Shaping an antibody to fit a Peptidase M15A domain protein

An aspartate in a target loop, held between two antibody arginines, was the most distinctive residue of this site. It belonged to a Peptidase M15A C-terminal domain-containing protein from Phyllobacteriaceae and lay beside helices bearing several arginines of their own. All structures here were modeled, and the binding effects estimated from them have not been tested experimentally.

Target sequence: MSTATTLATGVMICGLSVASLYANQAPEAHNPRGLQDLTPDFESKLEVAYTKQTDNVTTNCFPAQLGAVLATLHRRFGKRPVVTSGYRPRSGRSMHAKCKAADIRIPGVNPGQIARYARSLDGIGGVGTYCSTGIVHVDVGPRRDWHYCTRMKKVASLRP

Starting antibody variable domains: VH: EVQLQQSGAELVKPGASVKLSCTSSGFTFTSSGIQWVKQRPEEGLEWIGRIFPDNGDTKYDPKFQGKATITVDTSSNTAYLQLNSLTSEDTALYYCTRGTLYIPFLFDYWGQGTLVTVSA VL: DIQMTQSPASLSASVGETVTITCRASGNILDHLSWFQQKQGKSPQLLVYSASSLADGVPSRFSGSGSGTQYSLKINSLQPEDFGTYYCQHTFDGTRTFGGGTKLEIK

Structure prediction before any mutation:
């Protein structure tokens, strides 16, 4: 006797749109790519490109440029990045506060490889690494780099 | 369907300037990078530069610094290439291109090309 | 800037043969490499991006490979429609440079 429990569903529609596009060479022209309201809601299309670590991670306001960065990382490394942090409205001047940044990891992929590749992308902004968590930060703001490692000294510094 | 419609052929004199256009349809203009490519007869492809329409950010090949200016008008979904101080070396076919979404290194749609002829 | 050296400049082959075209970058381009096909009188068309990913609708007889500074495009079992000119292009660090092209002609 097995009881099927319907889980609270995050909507699982992300794969359909992209797979349909690729499978058919079908007229993406039938989908109005000129509609700005559909474009900013990239989450359903971008869920093919990445996953969220938890349902609390907010990515639905990501600009197209950040979505393209994540999609490119997916294709390069063969696995979808896991977004551990997206929009953080109370993070001051961070690009996370502007919904222009993602903290990610890619299972089985060295953070340094991810960061080095991301740095070489056109339109990339900040790229940062964190030794203790293996997290890589990518954003589409001003160009900057950082590498935060707590191994040598305990003195905290603001290096985002 | 995605289309990049380019302006018609140009016959111009040396020293003049010309402005070419590339009008987009069937995709979100501000979610794509628009790029320009030069091809002289019997020669290869040369990248001129690109623009991100959402913020106007441009980048050019050093050979085209000062020669080319790329702009956009987002209200008409149109990108422009202006070429200054024309010489016979500027006689070429000029293409506009875009990638899917905001992936500037992925060229997947090309305009039909605009022939510019510089003749005394 | 990263320079691209594409070889051979021209190649004659028969239908059914397998051909390989190479591109060498003057520095590591981290797989930021695309391959294009241009048929006479037509706009270029994307075949491969990110070194080895096939663009939609491209036949599986095309394949890209390589890493670092050396990349290849392989065409298995050449078909009549495959003749034309092939270009590689890097997109590393936001600059973009085409290789010199390889004209593939019917023998």
């Amino acid at each position: 006797m097995s009881t099927a429990t319907t889980l609270a569903t995050g909507v699982m529609i992300c794969g359909l749109s992209v797979a349909s596009l690729y499978a058919n060479q079908a007229p993406e022209a039938h989908n109005p790519r000129g509609l700005q309201d559909l474009t900013p809601d990239f989450e359903s299309k971008l869920e093919v490109a990445y996953t969220k670590q938890t349902d609390n991670v907010t990515t639905n306001c990501f600009p197209a440029q950040l979505g393209a960065v994540l999609a490119t990382l997916h294709r390069r490394f063969g696995k979808r990045p896991v977004v551990t942090s997206g929009y953080r409205p109370r993070s001051g001047r961070s690009m996370h506060a502007k919904c222009k940044a993602a903290d990610i990891r890619i299972p089985g992929v060295n953070p340094g490889q991810i960061a080095r590749y991301a740095r070489s992308l056109d339109g990339i902004g900040g790229v940062g690494t964190y030794c203790s968590t293996g997290i890589v930060h990518v954003d589409v703001g001003p160009r900057r780099d950082w590498h935060y490692c707590t191994r040598m000294k305990k003195v905290a510094s603001l290096r985002p | 369907e995605v289309q990049l419609q380019q302006s018609g052929a140009e016959l111009v004199k040396p020293g003049a300037s010309v402005k070419l256009s590339c009008t987009s349809s069937g995709f979100t203009f501000t979610s794509s990078g628009i790029q320009w490519v030069k091809q002289r007869p019997e020669e290869g492809l040369e990248w001129i530069g690109r623009i991100f329409p959402d913020n106007g950010d441009t980048k050019y090949d050093p050979k085209f610094q000062g020669k080319a200016t790329i702009t956009v008008d987002t209200s008409s979904n149109t990108a422009y290439l202006q070429l200054n101080s024309l010489t016979s070396e500027d006689t070429a076919l000029y293409y506009c291109t875009r990638g899917t979404l905001y992936i500037p290194f992925l060229f997947d749609y090309w305009g039909q090309g605009t022939l510019v002829t510089v003749s005394a | 800037d990263i320079q691209m050296t594409q070889s051979p400049a021209s190649l004659s082959a028969s239908v059914g043969e397998t051909v390989t075209i190479t591109c060498r970058a003057s520095g590591n381009i981290l797989d930021h490499l695309s391959w294009f096909q241009q048929k006479q009188g037509k706009s270029p068309q994307l075949l491969v991006y990110s070194a080895s990913s096939l663009a939609d609708g491209v036949p599986s007889r095309f394949s890209g490979s390589g890493s670092g500074t050396q990349y290849s495009l392989k065409i298995n079992s050449l078909q009549p429609e495959d003749f034309g000119t092939y270009y590689c292009q890097h997109t590393f660090d936001g600059t973009r440079t085409f290789g010199g092209g390889t004209k593939l002609e019917i023998k």

H: and L: mark the heavy and light chains, each numbered sequentially, and target residues have no prefix. Initially, H:Arg50 and L:Arg96 formed salt bridges with that aspartate, Asp122. Each variant was built from and compared with the best so far, called the working design.

The first variant combined L:p.Asp31Tyr in CDR-L1 with L:p.Asp56Asn in CDR-L2. L:Asp31 had formed a salt bridge with Arg76, while L:Asp56 had no lasting contact. The pair was predicted to be strongly deleterious. No reliable binding arrangement emerged, possibly because tyrosine could not supply the charge that complemented Arg76.

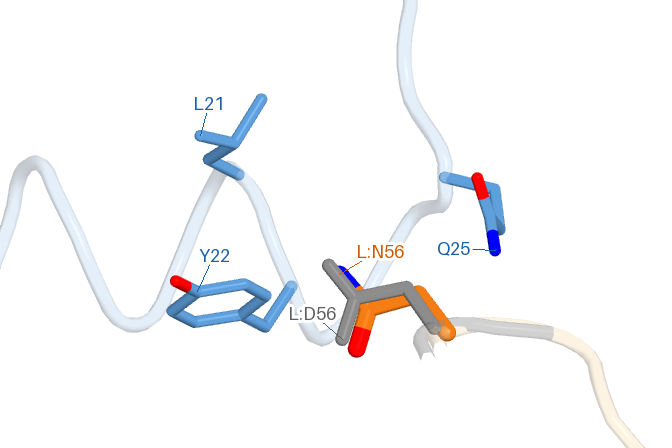
L:p.Asp56Asn is shown with Leu21, Tyr22 and Gln25, with the old side chain gray, the new one orange and target residues blue. Dashes in these pictures mark polar contacts in a single prediction; a bond that most other predictions lack is treated as absent in the text.

Next, L:p.Leu30Ile and L:p.Asp31Glu altered a leucine resting against Arg116 and Tyr117, along with the partner of Arg76. By the score, this variant was far inferior, and its placement was uncertain. Both replacements preserved chemical character, so side-chain shape and reach may have mattered in CDR-L1.

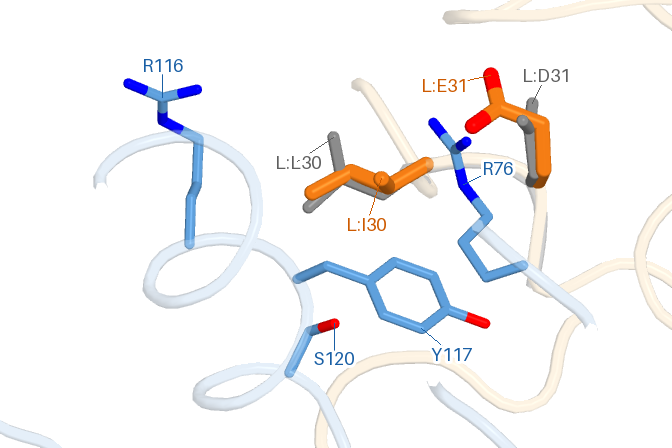
L:p.Leu30Ile and L:p.Asp31Glu appear with Arg76, Arg116, Tyr117 and Ser120.

In CDR-L3, L:p.Thr91Gly changed a residue without a regular partner, and L:p.Arg96Tyr changed one of the arginines holding Asp122. Predicted to be beneficial, the combination became the working design. The antibody shifted, with L:Gly91 grazing Ser120 and L:Tyr96 lying against Asp122 and hydrogen bonding to it. Tyrosine may have suited the carboxylate by offering both a hydroxyl and a broad ring, though glycine's flexibility could also have contributed.

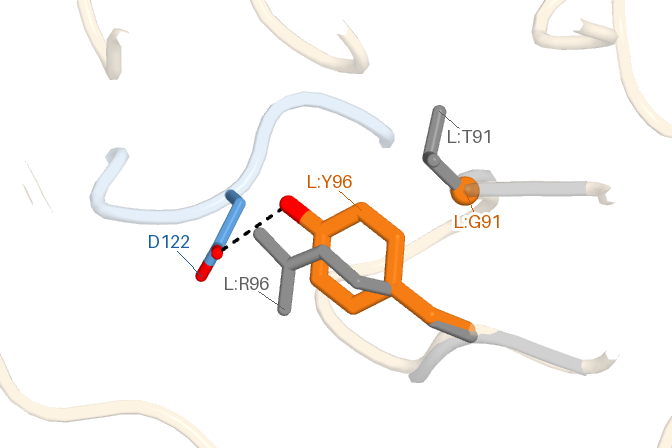
L:p.Arg96Tyr and L:p.Thr91Gly are drawn with Asp122.

H:p.Asp108Ala in CDR-H3 came with L:p.Ser53Lys in CDR-L2. The aspartate had only brushed Leu35, and the serine had no consistent contact. The prediction was strongly deleterious. The antibody could not be placed confidently, which those sparse contacts did not explain.

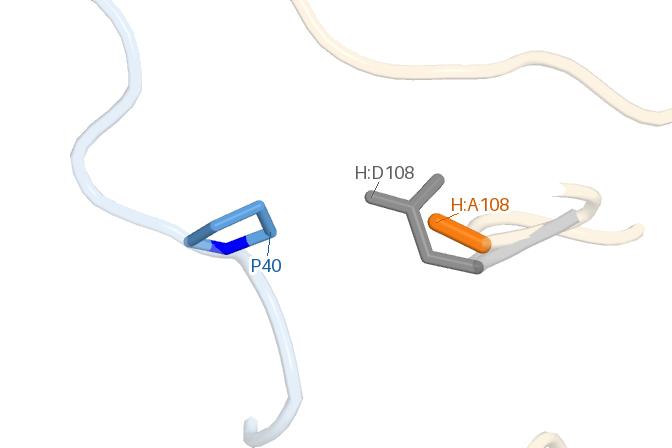
H:p.Asp108Ala is shown with Pro40.

Another variant joined H:p.Thr100Pro, at a CDR-H3 position then without a stable partner, to L:p.Leu30Tyr, at the leucine against Arg116 and Tyr117. It proved far inferior by the score and gave no dependable complex. Proline may have constrained the loop, or tyrosine may have fitted poorly in the leucine's place.

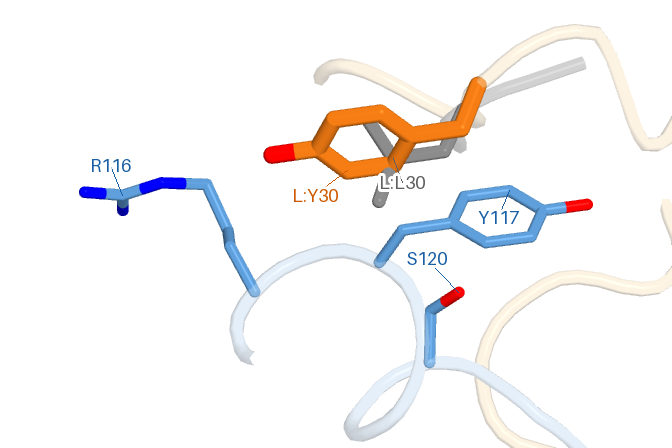
L:p.Leu30Tyr appears with Arg116, Tyr117 and Ser120.

L:p.Ser53Lys returned alongside L:p.Asp93Glu in CDR-L3. The serine still lacked a partner, whereas L:Asp93 had a backbone-to-backbone hydrogen bond with Ser120 and a salt bridge with Arg143. The result was predicted to be neutral, and neither replacement was kept. In a shifted arrangement, L:Lys53 skimmed Arg75, while L:Glu93 retained the backbone bond and leaned on Ser120, perhaps offsetting the lost salt bridge.

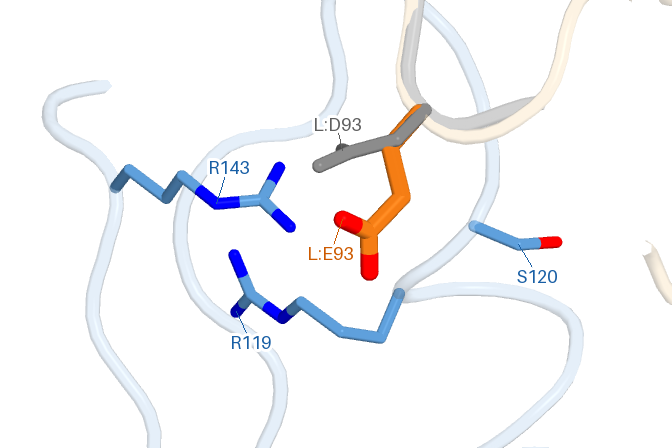
L:p.Asp93Glu is drawn with Arg119, Ser120 and Arg143.

H:p.Leu106Thr and L:p.Tyr49Gly then changed a CDR-H3 leucine with no persistent contact and a framework tyrosine that lightly touched Arg75. Together they were predicted to be strongly deleterious. The binding geometry became uncertain, perhaps because the smaller residues gave the binding loops less support.

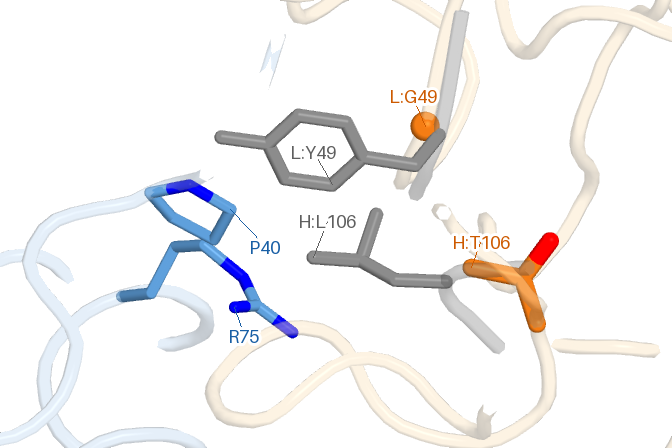
L:p.Tyr49Gly and H:p.Leu106Thr are shown with Pro40 and Arg75.

H:p.Ile103Leu, at a CDR-H3 residue resting on Arg75, was paired with L:p.Asp93Glu, at the partner of Ser120 and Arg143. This variant was superior by the score and became the working design. As the antibody repositioned, H:Leu103 settled against Ala68, Val69, Leu121 and Asp122, its backbone hydrogen bonding to Thr72. L:Glu93 again held Ser120 without the salt bridge, and H:Asn55 gained a hydrogen bond to Gln65. Leucine's fit to a largely nonpolar patch was a plausible reason, although it was never tested alone.

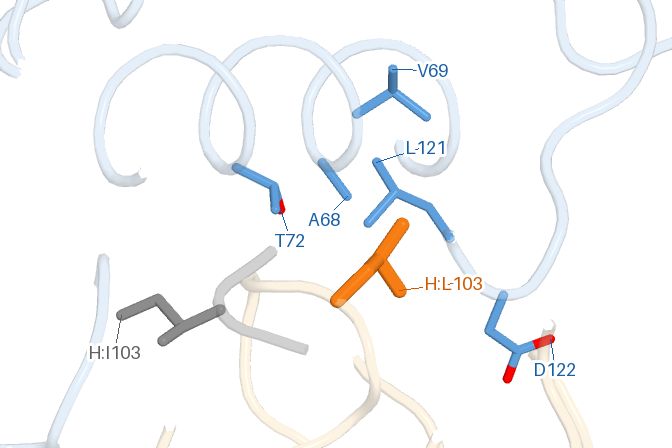
H:p.Ile103Leu appears with Ala68, Val69, Thr72, Leu121 and Asp122.

Also in CDR-H3, H:p.Tyr102Glu and H:p.Leu106Thr replaced a tyrosine lying against Ala71 and Arg75 and a leucine that now grazed Arg75. The score marked the variant as far inferior. The complex rearranged, with H:Glu102 forming a salt bridge to Arg75 and H:Thr106 making no steady contact. The new charge pair apparently could not make up for the lost ring and leucine.

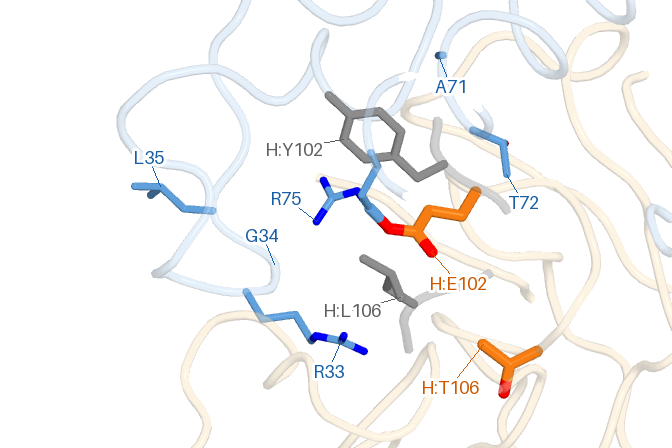
H:p.Tyr102Glu and H:p.Leu106Thr are drawn with Leu35, Ala71, Thr72 and Arg75.

A broader variant combined H:p.Phe27Ile and H:p.Ser31Tyr in CDR-H1 with H:p.Leu101Ala and H:p.Asp108Ala in CDR-H3. H:Ser31 had brushed Leu38 and Ala64, H:Leu101 had pressed against Leu35, Ala68 and Ala71, and the other two had no regular partners. The set was predicted to be beneficial, and all four entered the working design. H:Tyr31 only skimmed Ala64, H:Ala101 lightly met Phe42 and Ala71, and H:Ile27 and H:Ala108 remained unengaged. The gain may have been indirect: the antibody moved, H:Asp54 gained a hydrogen bond to the Gln65 backbone, and H:Pro104 settled on Ala68.

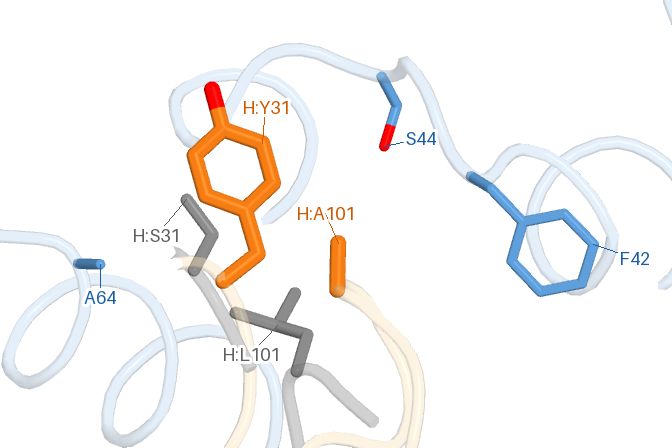
H:p.Leu101Ala and H:p.Ser31Tyr are shown with Phe42, Ser44 and Ala64.

H:p.Asp57Asn, at an unengaged CDR-H2 position, accompanied H:p.Tyr102Glu, at the ring resting on Arg75. The predicted effect was neutral, leaving the working design unchanged. After a shift, H:Asn57 still had no partner, and H:Glu102 lay against Lys45 and Arg75. Those positive neighbors may have compensated for the missing ring.

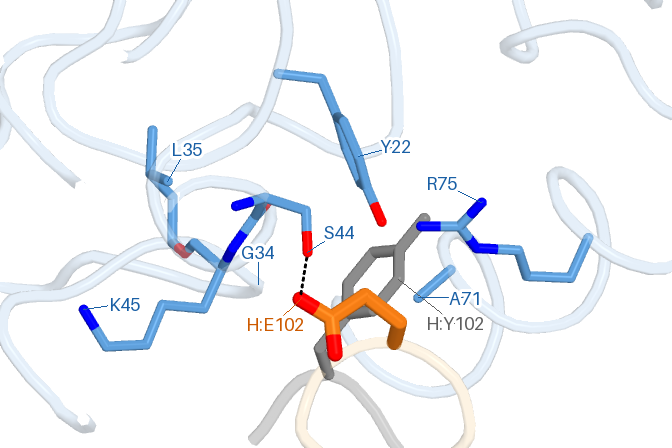
H:p.Tyr102Glu appears with Ser44, Lys45, Ala71 and Arg75.

H:p.Tyr102Glu was then combined with L:p.Ala55Glu, changing the same Arg75 contact and a CDR-L2 alanine without a stable partner. This pairing was far inferior by the score. The antibody moved, H:Glu102 scarcely reached Arg75, and L:Glu55 found no lasting contact. The glutamate's effect seemed to depend on its accompanying replacement, and here neither new charge formed a salt bridge to the target.

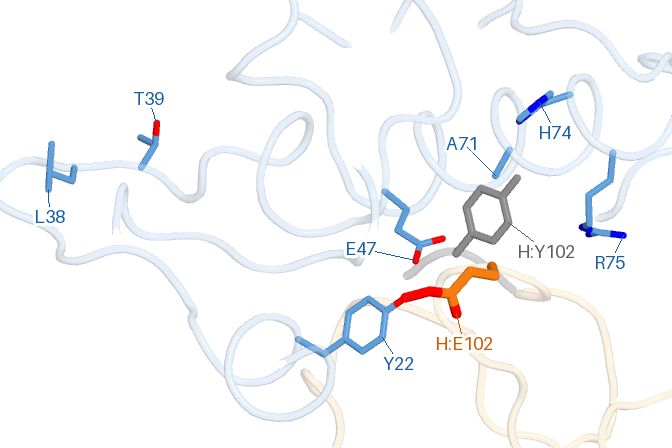
H:p.Tyr102Glu is drawn with Glu47, Ala71, His74 and Arg75.

A light-chain variant carried L:p.Asn28Tyr, L:p.Tyr49Trp, L:p.Glu93Arg and L:p.Gly94Ser. L:Asn28 in CDR-L1 had grazed Arg116, L:Tyr49 had rested on Arg75, L:Glu93 had held Ser120, and L:Gly94 had brushed Ser120 and Asp122. The four were predicted to be strongly deleterious together. In the altered complex, L:Tyr28 lost contact, L:Trp49 lay against Leu35 and Arg75, and L:Ser94 hydrogen bonded to Asp122. L:Arg93 kept the Ser120 contacts but approached Arg143, while H:Phe52 lost its packing with Asp122 and Gly123. Charge repulsion and lost packing probably outweighed the additions.

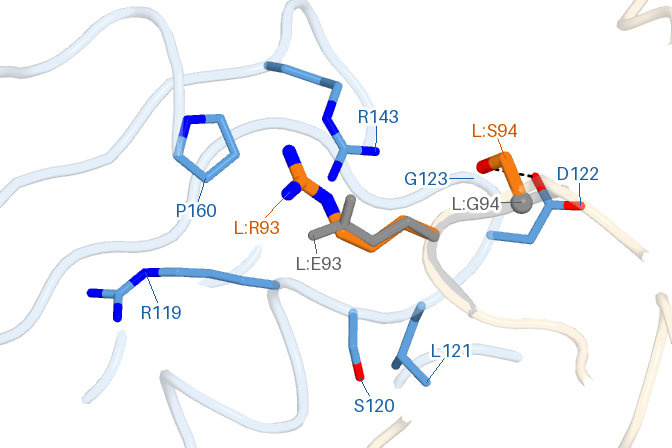
L:p.Glu93Arg and L:p.Gly94Ser are shown with Ser120, Asp122, Gly123 and Arg143.

H:p.Phe52Trp, H:p.Phe105Leu, H:p.Tyr109Pro and L:p.Gly94Val were tried together. H:Phe52 in CDR-H2 had covered Gln65, Asp122 and Gly123. In CDR-H3, H:Phe105 had met Ala68, Thr72 and Asp122, while H:Tyr109 had no steady partner. L:Gly94 had skimmed Ser120 and Asp122. By the score the variant was far inferior, and no trustworthy arrangement emerged. Three replacements bordered Asp122 and may have spoiled the fit there, though proline could also have distorted CDR-H3.

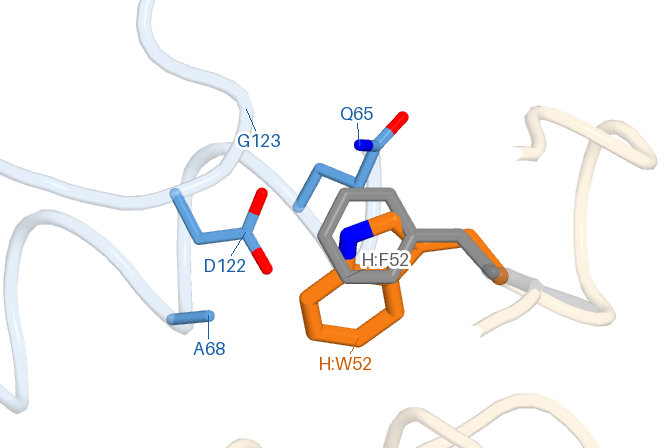
H:p.Phe52Trp appears with Gln65, Ala68, Asp122 and Gly123.

The best design overall carried H:p.Phe27Ile, H:p.Ser31Tyr, H:p.Leu101Ala, H:p.Ile103Leu, H:p.Asp108Ala, L:p.Thr91Gly, L:p.Asp93Glu and L:p.Arg96Tyr. It was far superior to the start by the score, with a confidently modeled interface.

Final sequence: VH: EVQLQQSGAELVKPGASVKLSCTSSGITFTYSGIQWVKQRPEEGLEWIGRIFPDNGDTKYDPKFQGKATITVDTSSNTAYLQLNSLTSEDTALYYCTRGTAYLPFLFAYWGQGTLVTVSA VL: DIQMTQSPASLSASVGETVTITCRASGNILDHLSWFQQKQGKSPQLLVYSASSLADGVPSRFSGSGSGTQYSLKINSLQPEDFGTYYCQHGFEGTYTFGGGTKLEIK

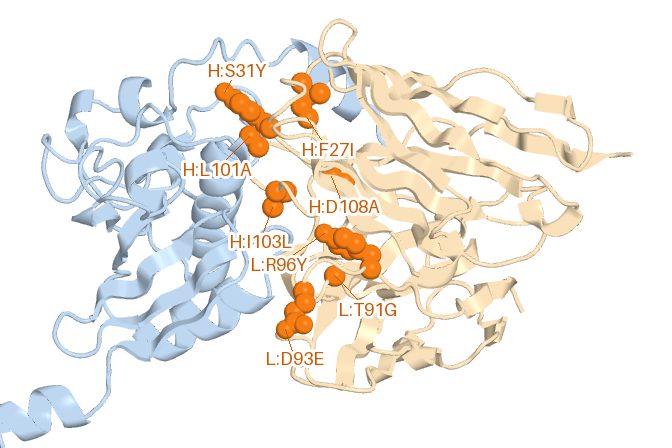
The final complex shows the target in pale blue and the antibody in pale orange, with side chains that differ from the start as orange spheres.

The predictions favored surrounding Asp122 with mixed chemistry: a positive charge from H:Arg50, a hydrogen bond from L:Tyr96, and aromatic packing from H:Phe52 and H:Phe105. Ser120 was held by the rings of L:His32 and L:Phe92 and by hydrogen bonds from L:His32 and the L:Glu93 backbone. Nearby, the preferred design retained nonpolar L:Leu30 against Arg116 and Tyr117 and the short, acidic L:Asp31 opposite Arg76.

Along the helix from Ala64 to Arg75, the models favored polar H:Asp54 and H:Asn55 at Gln65 and nonpolar H:Pro104 and H:Phe105 over Ala68. Arg75 was covered by H:Tyr102, L:Tyr49 and H:Leu103, which had left its earlier nonpolar patch, and no variant offering it a glutamate in place of H:Tyr102 came out ahead. Although replacements were always tested in groups, the predictions argued against reshaping L:Leu30 and L:Asp31, shrinking H:Leu106 or L:Tyr49, placing positive charge near Arg143, and crowding the rings around Asp122.